The surface that the binder covers on this target, a DUF4926 domain-containing protein from Planctomycetaceae, has two parts. Strands carry a patch of hydrophobic side chains bordered by charged ones, and beside them the acidic end of a helix runs into a loop bearing a glycine, a leucine and a phenylalanine.

Target sequence: MGKKASSTIKAGSNIQVKEGICVPEFPEISCEGWTGMVVEVRGKKVSERTYILEWDDETEQKMPAAYKSQCEEQGLFFKMACLPGDALTLLEG

The starting design is a helical minibinder of 63 residues: SVLEQIVDLMEIMEPKMNKWSRRGVKEKFDEYIEKLKKGEDVEKVSEDFLLALKNFYEQFIHN

A model of the two together, with the target as the first chain:
């Protein structure tokens, strides 16, 4: 009947990370409330979709310095992320 | 050599990239070039860039 929230998230969608979500690579670091844009959707089934995100400038400015340094230390790119649909809230575009 | 591995990896990545992934790789490349211009150690900086390319490929391009 109603659509799942993740079924309306597509490339170009603005999103916000839900409460309680942590960065997958560093589970001690919260990404709750981070915002950005979806650049690609992967997977056919809604429950299996993952979303490639590009964080906005506001989020980059508020990211913990520890997150940025841990990413650089391991060669990871902190300006982008891959998260499942149930971690994301669609923001009005 | 590290440089040869960078070239090989970029050749593998090139046909699989699109606008957003090219932007991401360009940003890492620009960081690499900036470090070289500042006189940082060429071998270390190149190894760091190769690691960043491998991780970006695994995370966002391959799979």
């Amino acid at each position: 009947m109603g659509k799942k929230a993740s079924s309306t998230i597509k490339a170009g969608s603005n999103i916000q990370v839900k409460e309680g979500i942590c960065v997958p690579e560093f589970p001690e670091i919260s990404c709750e409330g981070w915002t950005g844009m979806v650049v690609e959707v992967r997977g056919k089934k809604v429950s299996e979709r993952t979303y490639i995100l590009e964080w906005d400038d506001e989020t980059e400015q508020k990211m913990p310095a520890a997150y940025k340094s841990q990413c650089e230390e391991q060669g990871l790119f902190f300006k982008m992320a891959c998260l499942p649909g149930d971690a994301l809230t669609l923001l009005e575009g | 050599s590290v440089l040869e591995q960078i070239v090989d990896l970029m050749e593998i990545m090139e046909p699989k990239m699109n606008k957003w992934s090219r932007r991401g790789v360009k940003e890492k490349f620009d960081e690499y070039i900036e470090k070289l211009k500042k006189g940082e150690d060429v071998e270390k900086v190149s190894e760091d860039f190769l690691l960043a390319l491998k991780n970006f490929y695994e995370q966002f391009i391959h799979n």

None of these binders has been made or assayed, so every structure and every effect on binding is a prediction. Each step makes one change to the incumbent, the best design so far, and is compared with it. Changes always refer to binder residues.

## Step 1: F60->L

F60->L, in the binder's third helix, is predicted to diminish binding. The phenylalanine rests against the target's I52, M80 and A81, and its backbone hydrogen-bonds to target R42. With leucine, the model cannot place the binder reliably. Leucine is hydrophobic too, but probably fills this patch less well than a broad ring.

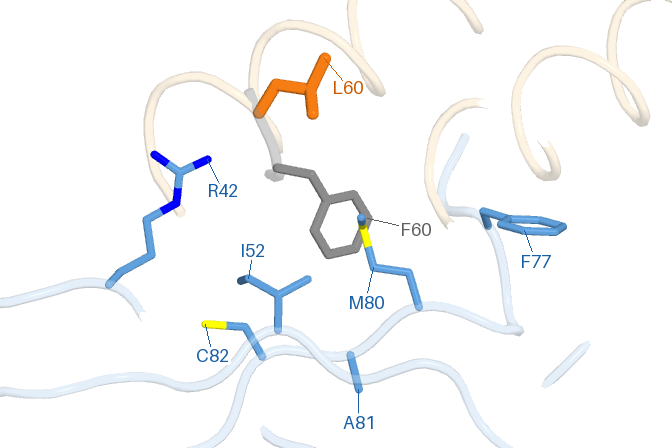
F60->L, with the old side chain in gray, the new in orange and target residues, including I52, M80 and A81, in blue. Only one of the repeated predictions is pictured each time, with dashes for its possible hydrogen bonds; the discussion ignores those that don't recur across predictions.

## Step 2: F60->Y

With F60->Y, the design is expected to be a weaker binder. Tyrosine keeps the ring but adds a hydroxyl, which may be costly to bury against the target's I52, M80 and A81. That is an inference, since the variant's placement is uncertain. F60 stays.

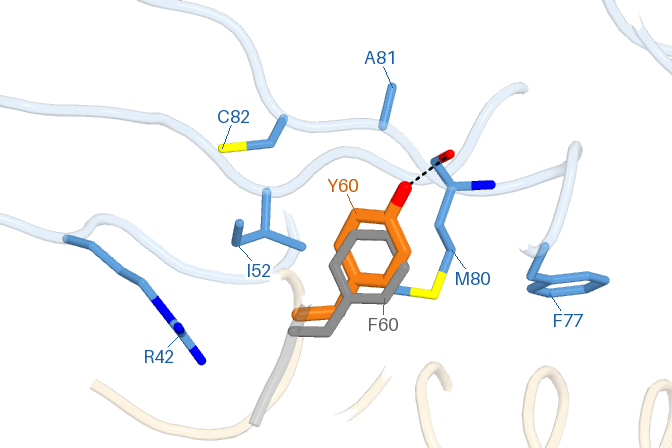
F60->Y beside target R42, I52, M80 and A81.

## Step 3: W20->H

W20->H, in the second helix, makes the design less likely to bind, by the model. Here tryptophan spreads across the target's V39, E40, I52 and M80 and hydrogen-bonds to E40. The smaller histidine presumably cannot cover as much, and no dependable arrangement emerges. The starting design remains the incumbent.

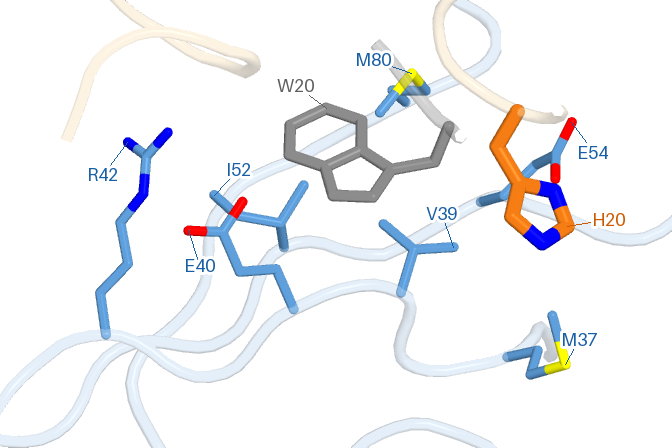
W20->H among target V39, E40, I52, E54 and M80.

## Step 4: D48->H

D48->H, in the third helix, is predicted to boost binding. Aspartate has no lasting contact with the target, whereas histidine hydrogen-bonds to the backbone of target E72 and lies against E73. Trading a negative charge for a ring that can donate a hydrogen bond plausibly suits these glutamates. Binder A52 also gains contact with target G75. This variant becomes the incumbent.

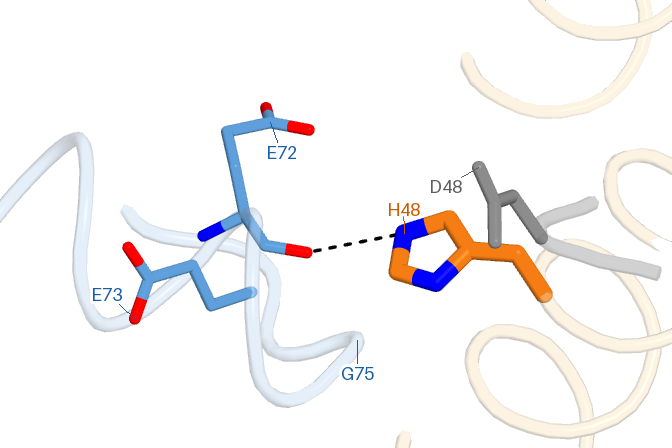
D48->H beside target E72, E73 and G75.

## Step 5: H48->N

A weaker binder is expected from H48->N. Asparagine keeps neither the bond to the target's E72 backbone nor the contact with E73. Since it is neutral, merely avoiding a negative charge seems insufficient, and histidine's reach and flat ring probably matter. H48 is retained.

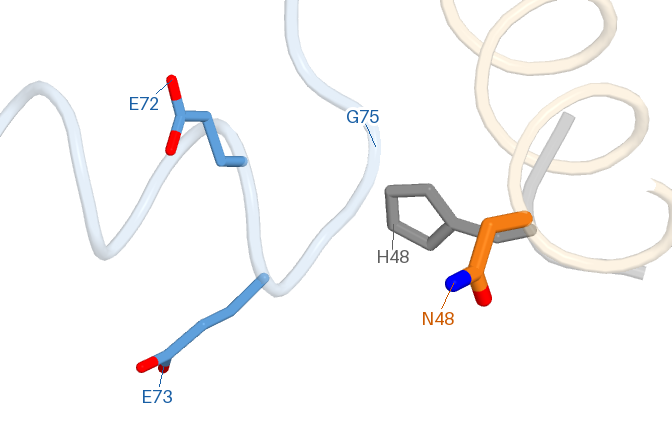
H48->N with target E72, E73 and G75.

## Step 6: Q59->L

Q59->L, in the third helix, is predicted to diminish binding. Leucine cannot reproduce glutamine's hydrogen bond to target E25. The binder's backbone at positions 59, 61 and 62 gains bonds to target R42, but these apparently do not make up for the lost polar pairing. Q59 stays.

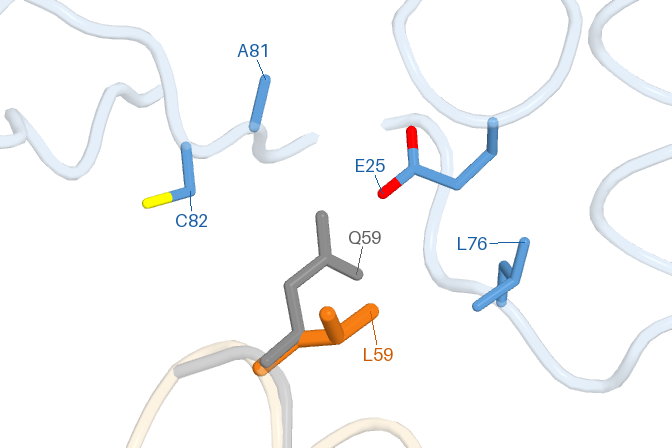
Q59->L near target E25, L76, A81 and C82.

## Step 7: F60->S

F60->S leaves the design far less likely to bind, by the model. No trustworthy complex is obtained, and a small polar serine has little to offer the target's I52, M80 and A81. Together with leucine and tyrosine, it suggests that this patch prefers a large, wholly nonpolar ring.

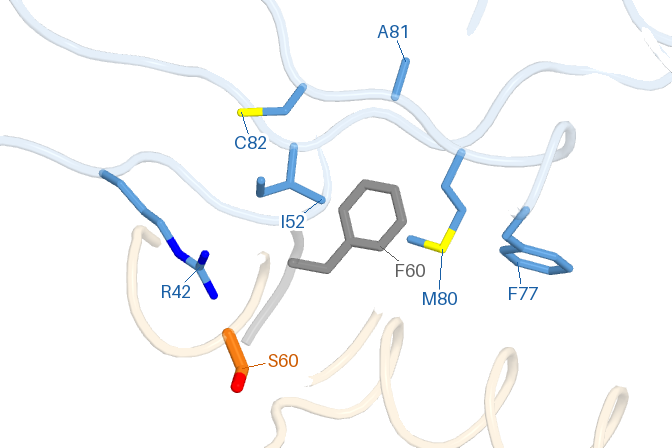
F60->S laid onto the earlier design's pose, with target I52, M80 and A81.

## Step 8: E27->V

E27->V, in the second helix, is expected to give a much weaker binder. Glutamate lies along the target's F77 and K79 and forms a salt bridge with K79. The valine variant has no well-defined position on the target. Valine lacks both charge and reach, and its branching suits helices poorly, any of which could contribute. E27 is kept.

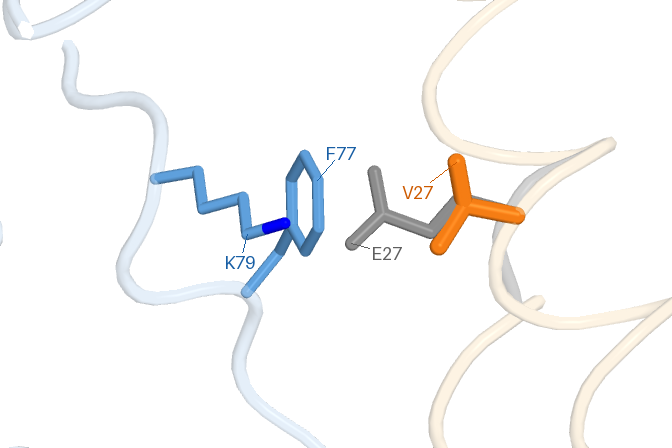
E27->V superimposed on the earlier design's pose, with target F77 and K79.

## Step 9: I61->Q

I61->Q, at the end of the third helix, is predicted to diminish binding sharply. Isoleucine only grazes target R42, yet with glutamine the model no longer settles on a complex. The contacts do not explain so large an effect. I61 stays.

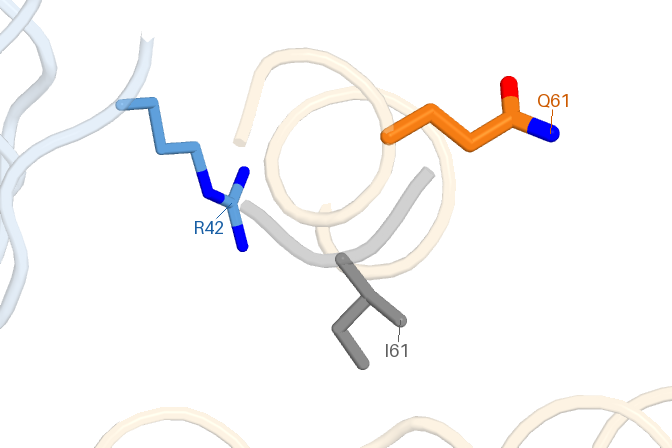
I61->Q laid onto the earlier design's pose, near target R42.

## Step 10: N18->M

N18->M, in a binder loop, leaves predicted binding about the same. Asparagine just brushes target E40, and methionine finds no steady partner. Binder L51 and N55 also stop packing against target G75, without evident cost. The change is not carried forward.

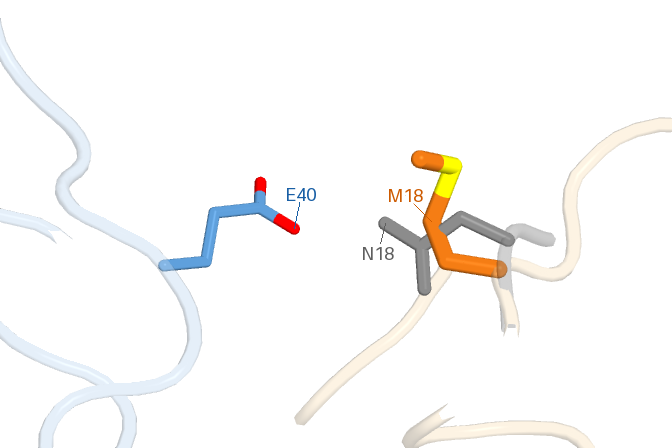
N18->M near target E40.

## Step 11: E31->Y

By the model, E31->Y in the second helix makes binding far less likely. The glutamate has no persistent target contact, and the tyrosine variant cannot be placed with confidence, so the contacts offer no explanation. A position without a partner is not necessarily free to change. E31 remains.

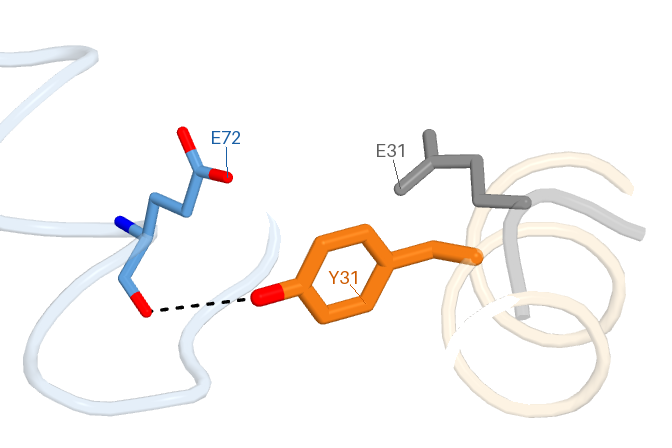
E31->Y near target E72.

## Step 12: A52->F

A52->F, in the third helix, is predicted to boost binding greatly. Alanine touches target G75, while phenylalanine reaches target F77. Bringing one aromatic ring against another probably buries nonpolar surface that a methyl group leaves open, next to where binder F56 already meets F77. The new incumbent carries H48 and F52.

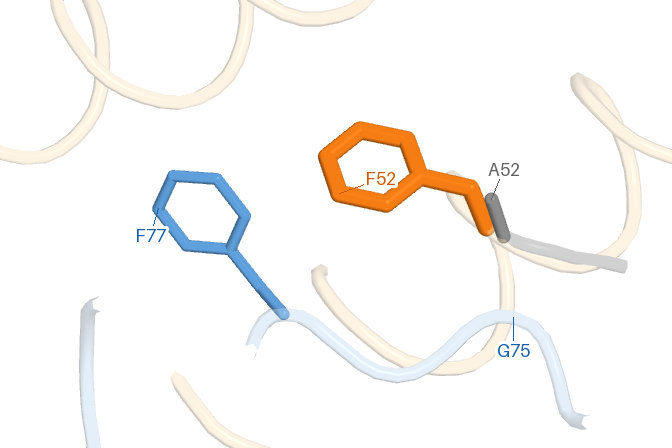
A52->F beside target G75 and F77.

## Step 13: I61->V

With I61->V, the design is about as likely to bind as before, by the model. Both side chains make only glancing contact with target R42. Valine, unlike glutamine, preserves a branched hydrophobic group, which may be why it is tolerated. The incumbent keeps I61.

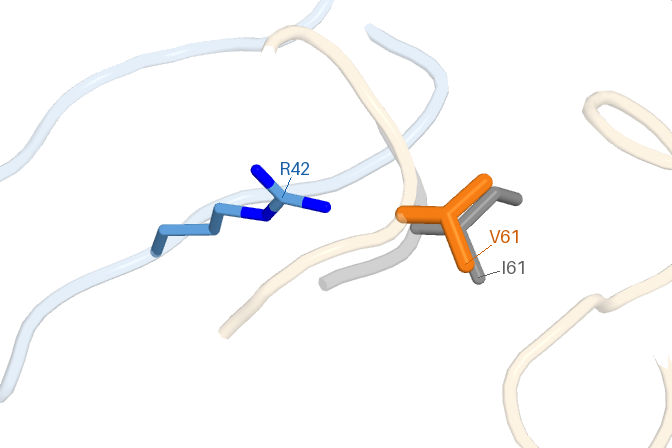
I61->V near target R42.

## Step 14: W20->H

W20->H, now made alongside H48 and F52, is expected to give a stronger binder. In this incumbent, tryptophan contacts only the target's M37 and V39. Histidine keeps V39 and adds a hydrogen bond to target E54, although packing is lost between binder E27 and target F77, and between binder N55 and target G75.

The same change is unfavorable in step 3, where tryptophan covers more of the target. It plausibly has less to contribute now, which shows how a change can depend on the rest of the design. H20 joins the incumbent.

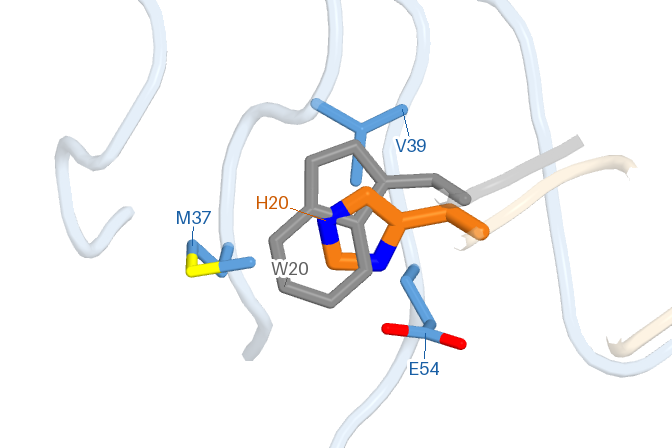
W20->H beside target M37, V39 and E54.

## Step 15: I61->V

I61->V, repeated with H20 present, has little effect on predicted binding. Either residue again merely skims target R42, so isoleucine's extra carbon appears to add little at the interface. The incumbent stands.

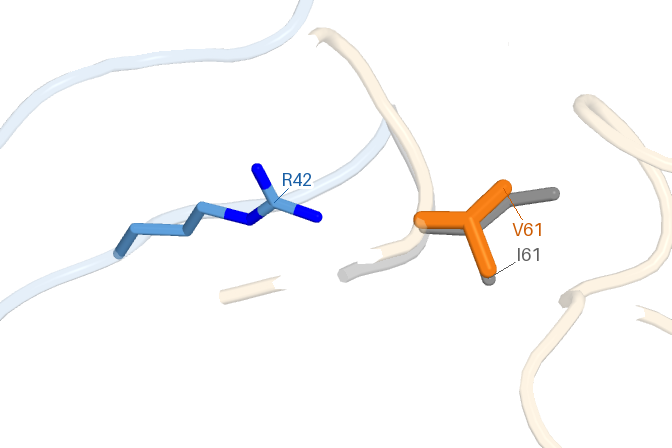
I61->V shown with target R42.

## Step 16: H62->A

H62->A, in the tail after the third helix, is expected to give neither a stronger nor a weaker binder. A backbone hydrogen bond to target R42 gives way to a faint contact. That bond may be dispensable because the binder's F60 backbone also engages R42. H62 stays.

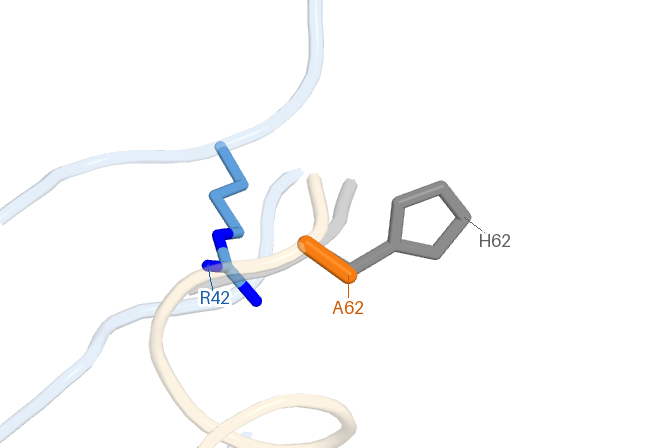
H62->A near target R42.

## Step 17: R23->K

Predicted binding holds roughly steady with R23->K, in the second helix. Arginine forms a salt bridge with target E54, which lysine hardly reaches. A nearby positive charge may be enough, or the bridge may contribute little. R23 is retained.

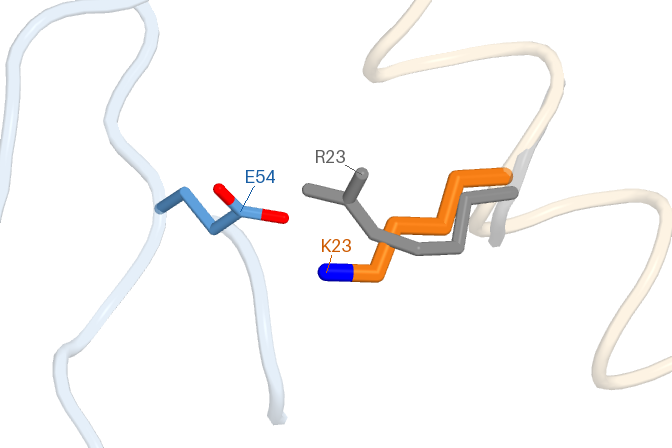
R23->K beside target E54.

## Step 18: L51->P

L51->P, within the third helix, is predicted to diminish binding severely. Leucine sits against the target's Q74 and G75. Proline keeps only a trace of contact with G75, and binder H48 loses its packing against target E73. Proline lacks the backbone hydrogen that a helix needs, so it probably distorts this stretch as well. L51 stays.

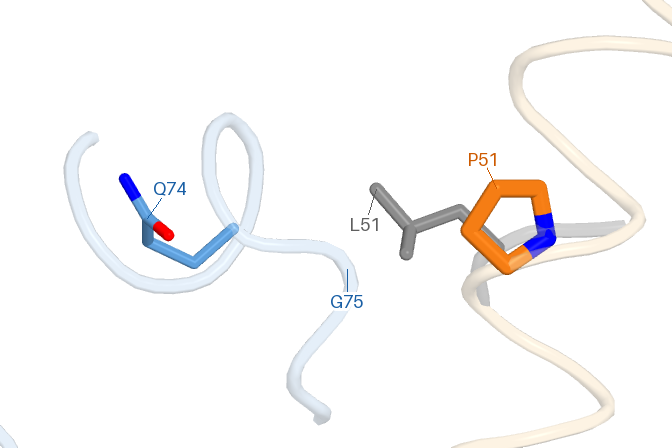
L51->P beside target Q74 and G75.

## Step 19: H20->Y

H20->Y leaves the design about equally likely to bind, by the model. Tyrosine gives up the hydrogen bond to target E54, keeps V39 and adds M37, so packing may substitute for the bond. Tryptophan touches the same residues in step 14 yet fares worse than histidine, so contacts alone do not explain the order. H20 is kept.

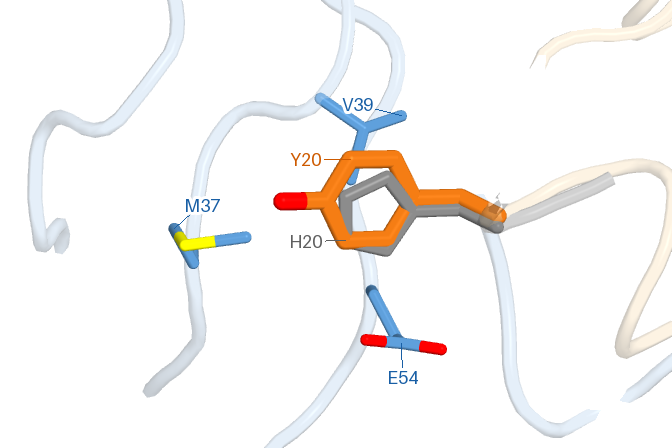
H20->Y beside target M37, V39 and E54.

## The design and its target

The best design overall combines D48->H, A52->F and W20->H. It is expected to be a much stronger binder than the start, and its interface is modelled with confidence.

Final sequence: SVLEQIVDLMEIMEPKMNKHSRRGVKEKFDEYIEKLKKGEDVEKVSEHFLLFLKNFYEQFIHN

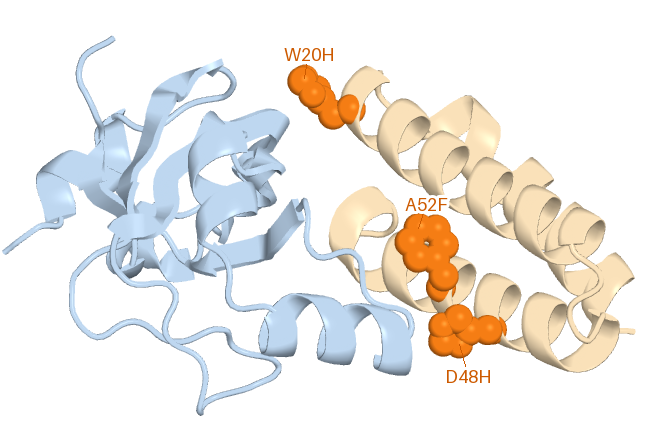
The whole final complex, with the target pale blue, the binder pale orange and side chains that differ from the start as orange spheres.

The predictions favor a nonpolar aromatic core on the binder's third helix: phenylalanine at 52 against target G75 and F77, and at 60 against target I52, M80 and A81. Binder F56, never varied, lies between them on target F77 and M80. Along the target's E72 to G75 stretch, they favor histidine at 48 and a helix-compatible leucine at 51, with the unvaried N55 bonding to the target backbone.

Around this core, the model prefers matched polar partners: glutamate at 27 for target K79 and glutamine at 59 for target E25. Once H48 and F52 are present, histidine or tyrosine suits position 20, against target V39. Positions 18, 23 and 62 tolerate the changes tried.

The predictions argue against a smaller or more polar residue at 60, aspartate or asparagine at 48, aliphatic replacements at 27 or 59, and proline at 51. They also disfavor tyrosine at 31 and glutamine at 61, even though those positions have little direct contact with the target.